User: Which surface of GD17469, from the melanogaster subgroup, does this minibinder cover?

Target: MDASNVKHEPSDASIITLESSDGVIFPAEFRVVKVSETVKTMLAASALENGGNAIVPLPNVDAFILNKILIWADHHKNDDAQATEAVEVIPGSPPVISPWDASFMDVDLPTLFEIVHAAKYLEIKDLVALCCKTLANMIRGKTPEQICSIFNITNDL

Starting binder: SIAKIFKVIMKYIKKLAKLALDKDSDDSVAEKVRKFAEIIEEFFEAAQEIIDESDDEDDDEFERFLVEEFEPAFADLEERMIEKWEEEEEERQ

The predicted pose of the binder on its target:
Amino acid sequence: MDASNVKHEPSDASIITLESSDGVIFPAEFRVVKVSETVKTMLAASALENGGNAIVPLPNVDAFILNKILIWADHHKNDDAQATEAVEVIPGSPPVISPWDASFMDVDLPTLFEIVHAAKYLEIKDLVALCCKTLANMIRGKTPEQICSIFNITNDL
Amino acid sequence: SIAKIFKVIMKYIKKLAKLALDKDSDDSVAEKVRKFAEIIEEFFEAAQEIIDESDDEDDDEFERFLVEEFEPAFADLEERMIEKWEEEEEERQ
Repeated sequence: MDASNVKHEPSDASIITLESSDGVIFPAEFRVVKVSETVKTMLAASALENGGNAIVPLPNVDAFILNKILIWADHHKNDDAQATEAVEVIPGSPPVISPWDASFMDVDLPTLFEIVHAAKYLEIKDLVALCCKTLANMIRGKTPEQICSIFNITNDL
Repeated sequence: SIAKIFKVIMKYIKKLAKLALDKDSDDSVAEKVRKFAEIIEEFFEAAQEIIDESDDEDDDEFERFLVEEFEPAFADLEERMIEKWEEEEEERQ
């Protein structure tokens, strides 16, 4: 019996079928969803039982949030290819949120909280980091009046 | 859990914002600064308690973000509020 840690991952072009908590079906390439450790774990378990054609149910993520996460994941699907290539590290550069990620994070607070909750469930580390940095930046460099506007805090009408 | 931590974040942001915008208080600048610092300390204590009670190893990553992102953000806010309150005190003279 071979005790190796061989993983049975689909090819990058394979179509993975996700099901949201409200029953909406999302076909996506494995390349897009492989950022999610939760999906990879579910696929590995499904391959052992069902031959790898099962729908991956996501009971904690509704269709609206899943669609947003898939858009983000699709935008970032090639980031691993950049990391695999010789990436120049420039010491001392502060981390920044890209203009695209900043636009993606331009959502109301309830939606931001739903995205971070779903990203934690899906184990998408870079998206959790983006959500947390976005939340901290809502405070950083802001006046109290701006903070109240951002967080919908009013001093009575 | 992440939901509890975010509720704590919202609770304390609201407390800080309300203190920052309270124009009706007779508190000195020093007293406002002390109250602001207390609220920040209470936030980090409450957040850390939730993380320490969690069995979810993913919350360790959020503990890192509390230190690396939220601590500097609140320190910046505190510095800016001190400047604002000192300016307001000067204008009242």

Advisor: Binder helices 1 and 3 cover a largely helical, hydrophobic patch that includes target F113, V116, L135, I139 and P144, bordered by charged K120, R140 and E145. All structures and binding outcomes here are computed, not measured. Each variant is built on, and compared with, the incumbent, the best design so far.

User: In the model, does K14V tighten or loosen the complex?

Advisor: It loosens the modelled complex. In helix 1, K14 rests against target I153, whereas the shorter valine finds no steady partner, so reach may matter. Helix 3 also loses packing against target K120, C132 and K133.

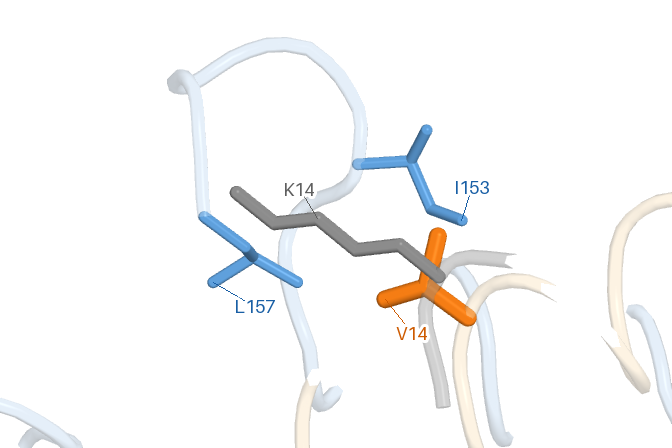
K14V near target I153 and L157, with the old side chain gray, the new orange and target residues blue. These views use one predicted model apiece and draw its polar contacts as dashes; the text counts only contacts that most of the models share.

User: Determine whether binding rises after I2F with A73E.

Advisor: No, predicted binding falls sharply. I2 in helix 1 meets target K120, and A73 in helix 3 sits against target I139 and R140. The variant cannot be placed reliably, so crowding by either larger side chain is only a guess.

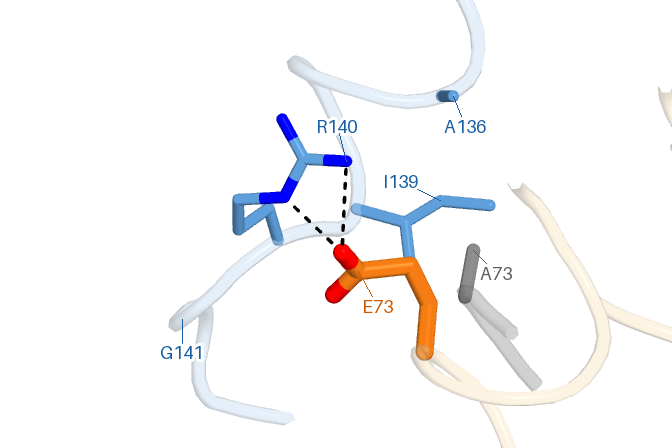
A73E beside target A136, I139 and R140.

User: What happens to binding with D58Y and A73Y?

Advisor: It probably deteriorates. In the incumbent, D58 in helix 3 lies against target K120 and forms a backbone hydrogen bond with it. With no dependable structure for the variant, neither tyrosine can be singled out.

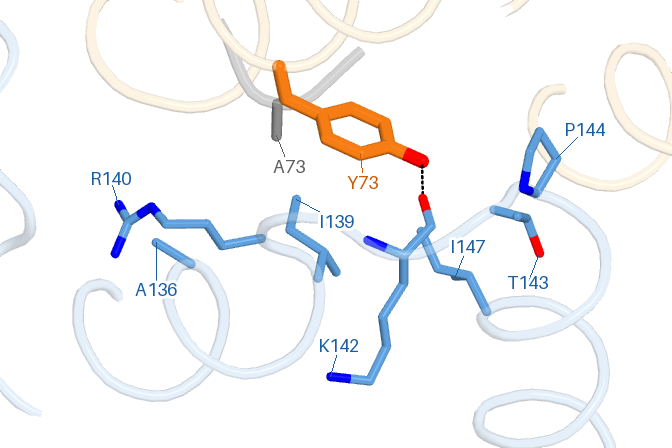
A73Y among target I139, R140 and I147.

User: Might the A3I, E69Y variant be expected to bind more poorly?

Advisor: No; it should bind better, and it becomes the incumbent. In helix 1, I3 reaches target H117, where alanine has no steady contact. In helix 3, Y69 trades glutamate's salt bridge and hydrogen bond with target R140 for packing against P95 and C132, keeping K133. Either mutation could help by burying more surface.

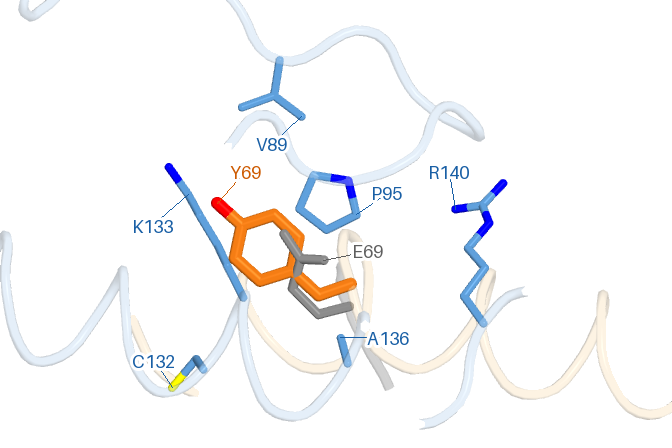
E69Y with target P95, C132, K133 and R140.

User: Do E61D and A73W tighten or loosen the modelled complex?

Advisor: They loosen it greatly in the prediction. E61 in helix 3 only grazes target K125, while A73 sits on target I139. Tryptophan may be too bulky there, though no trustworthy arrangement emerges to confirm it.

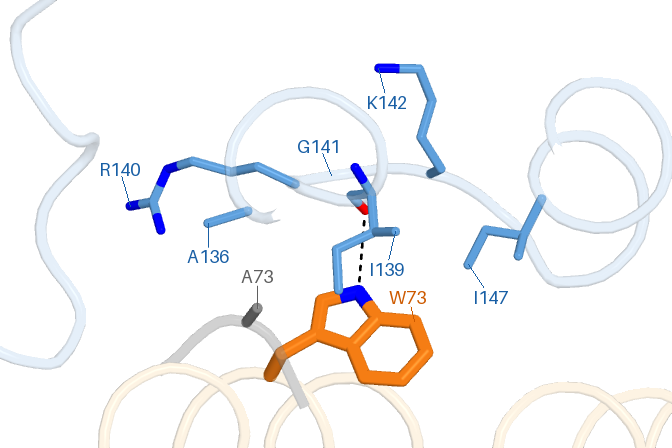
A73W near target I139, R140 and I147.

User: Determine whether binding rises after K18I with Y69D.

Advisor: No, predicted binding stays about flat, and the incumbent stands. Position 18 in helix 1 swaps a glancing contact with target D156 for others with N155 and L157. D69 keeps target P95 but loses C132 and K133, suggesting that the ring is dispensable unless K18I compensates.

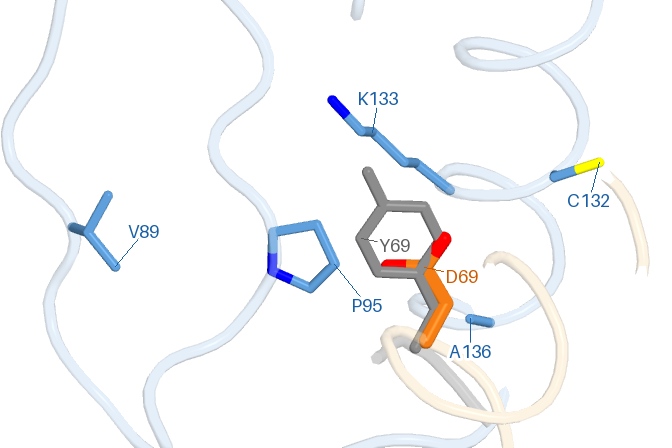
Y69D beside target P95, C132 and K133.

User: What happens when the binder carries L21H and A73Y?

Advisor: Binding probably deteriorates. L21 in helix 1 covers target P144 and E145, but histidine merely brushes E145. Y73 keeps target I139 and adds I147 and a hydrogen bond to the K142 backbone. However, the binder shifts, and its F6 leaves target V116, C131 and C132, which may outweigh those gains.

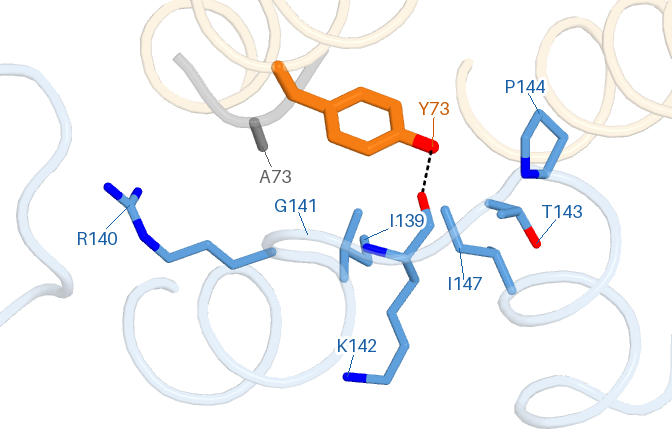
A73Y with target I139, K142 and I147.

User: Might D22G with Y69K bind more poorly?

Advisor: Yes, much poorer binding is expected. Binder loop residue D22 hardly reaches target L157, while Y69 lies against target P95, C132 and K133. The new contacts are too uncertain to read; lysine might repel K133, or glycine might make the loop too flexible.

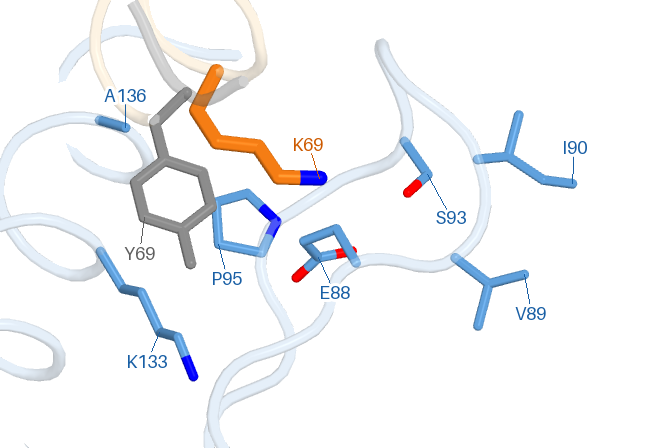
Y69K near target E88, P95 and K133.

User: Does E61Q tighten or loosen the complex?

Advisor: Neither; modelled binding is essentially unchanged, so E61 stays. Glutamate skims target K125, and glutamine skims K120, K125 and V128. Binder F65 also gains target V128, without evident benefit.

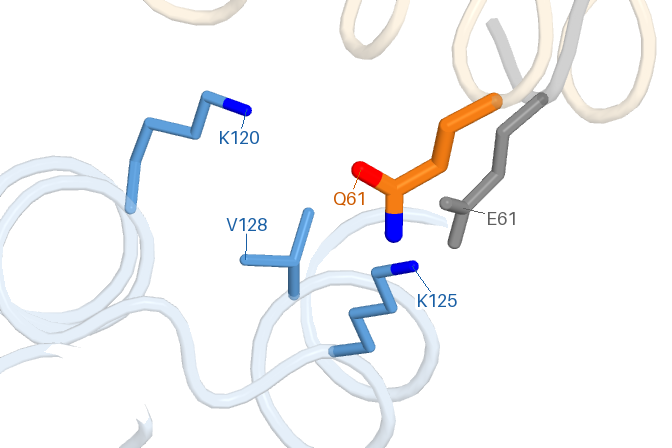
E61Q beside target K120, K125 and V128.

User: Determine whether binding rises after F6I with F70W.

Advisor: No, it is predicted to fall. F6 in helix 1 nestles among target F113, V116, C131, C132 and L135, and isoleucine misses both cysteines. In helix 3, W70 keeps target L135, A136 and I139 but also loses C132. Either change may leave this hydrophobic patch less well filled.

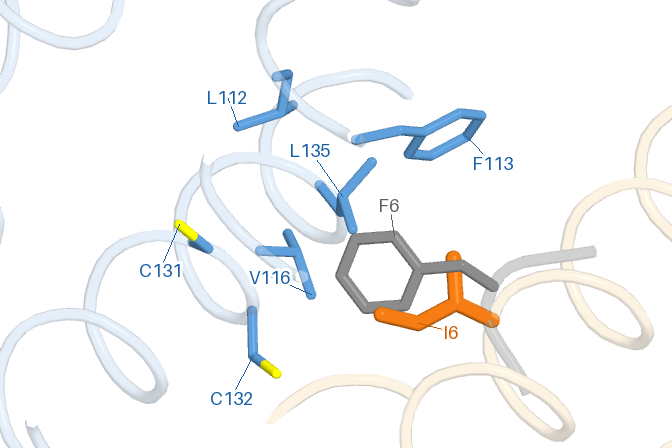
F6I among target F113, V116, C131, C132 and L135.

User: What happens to binding with K18E and L77V?

Advisor: It probably weakens. E18 loses lysine's faint contact with target D156, perhaps through charge repulsion. In helix 3, V77 meets target I147 as leucine does, but neighbouring binder D76 comes away from target R140. Either mutation could be responsible.

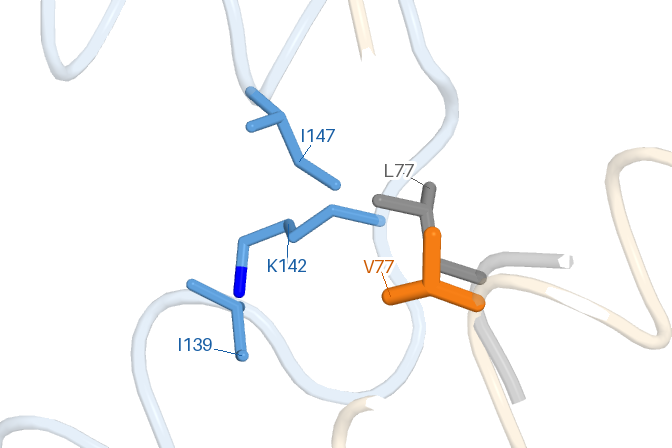
L77V near target I139, K142 and I147.

User: Might the F6L, L21Y variant bind more poorly?

Advisor: Yes, poorer binding is expected. L6 loses target C131 and C132, and Y21 keeps target E145 but loses P144, so hydrophobic packing seems to suffer at both ends of helix 1. The salt bridge from binder K84 to target E145 also disappears.

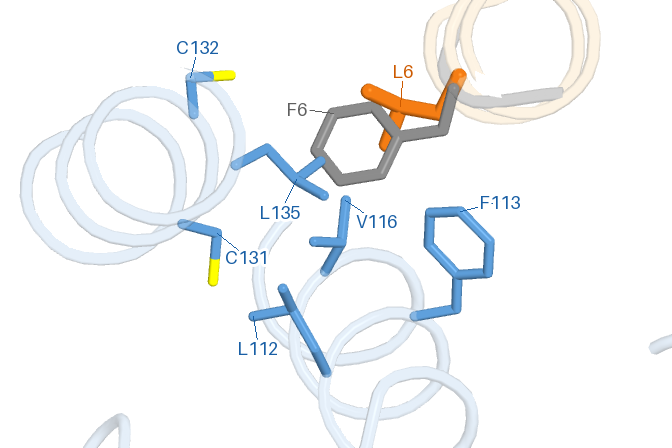
F6L with target F113, V116, C131, C132 and L135.

User: Do F6L and M10A tighten or loosen the complex?

Advisor: They loosen the computed complex. L6 now holds only target F113 and V116. One helical turn along, M10 spans target L109, F113 and F151, whereas alanine reaches just F113. Shrinking both plausibly leaves a hollow.

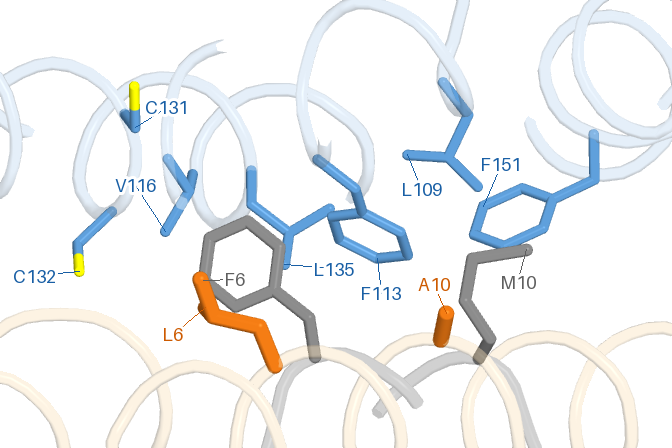
F6L and M10A among target L109, F113, V116 and F151.

User: Determine whether binding rises after F70I.

Advisor: Yes, predicted binding rises, making this the incumbent. F70 touches target C132, L135, A136 and I139, while isoleucine keeps only A136. Binder I13 also moves from target F151 to I147. The contacts do not explain the gain, though a smaller side chain might let the helices settle better.

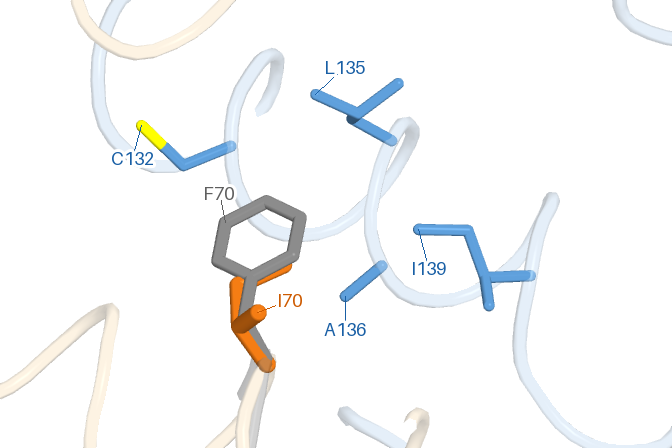
F70I beside target C132, L135, A136 and I139.

User: What happens when the binder carries A17V and K84R?

Advisor: Binding probably improves, and both mutations join the incumbent. In helix 1, A17 scarcely reaches target C148, whereas valine fits against P144 and I147. In helix 3, R84 preserves lysine's salt bridge to target E145. The added hydrophobic packing is a plausible cause, but no variant separates the two.

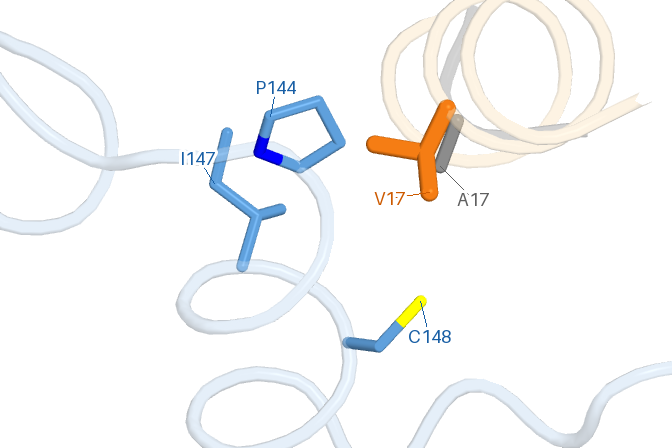
A17V with target P144, I147 and C148.

User: Might L77Y be expected to bind more poorly?

Advisor: Yes, weaker binding is predicted. Leucine and tyrosine both lie against target P144 and I147, so the contacts offer no explanation. The larger ring or its hydroxyl may suit this nonpolar spot less well.

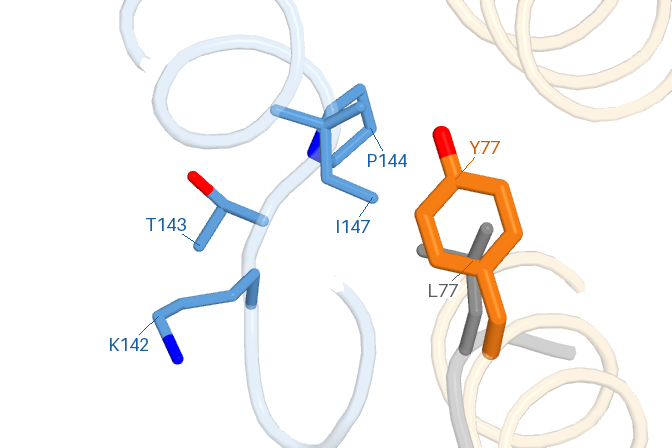
L77Y near target P144 and I147.

User: Does F6A tighten or loosen the complex?

Advisor: It loosens the modelled complex greatly. Alanine retains target F113 but loses V116, C131, C132 and L135, and binder D58 loses its salt bridge to target K120. This mutation stands alone, supporting the inference that the phenyl ring anchors helix 1.

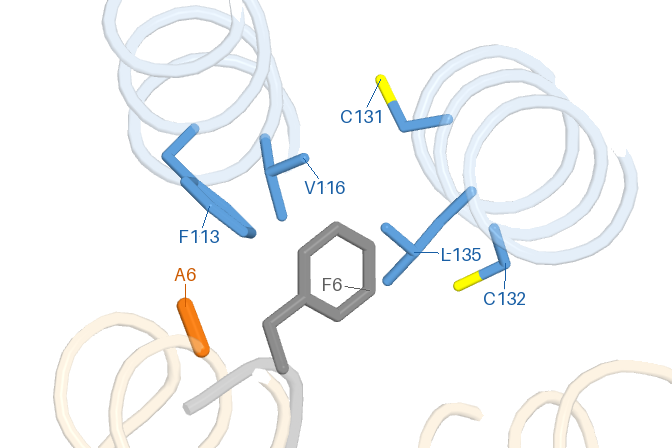
F6A among target F113, V116, C131, C132 and L135.

User: Which design is best overall?

Advisor: The incumbent carrying A3I, A17V, E69Y, F70I and K84R. It is predicted to bind far better than the starting design, and its interface is modelled with confidence.

Final binder: SIIKIFKVIMKYIKKLVKLALDKDSDDSVAEKVRKFAEIIEEFFEAAQEIIDESDDEDDDEFERFLVEYIEPAFADLEERMIERWEEEEEERQ

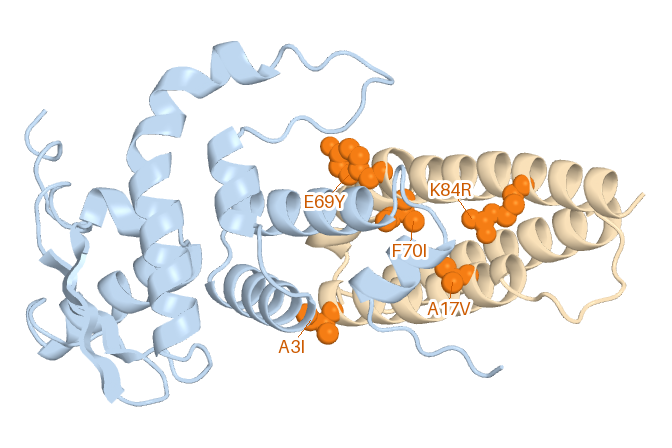
The final complex, with the target pale blue, the binder pale orange and the mutated side chains as orange spheres.

User: What does this target want from a binder?

Advisor: The predictions favor a hydrophobic face on helix 1, most clearly phenylalanine at binder position 6, filling the patch between target F113 and L135. Paired mutations also point to a long side chain at binder position 10, and aliphatic ones at 3, 17 and 21, the last two against target P144.

On helix 3, they favor isoleucine over phenylalanine at 70, a small alanine at 73 and leucine at 77. Position 69 accommodates tyrosine, and apparently aspartate. At the rim, the best model pairs binder D58, E61 and R84 with oppositely charged target K120, K125 and E145, although the charge at 61 seems optional.

The predictions argue against shrinking binder F6 or placing tyrosine at 77. Lysine at 69 and larger residues at 73 also look best avoided, though each is seen only alongside a second mutation.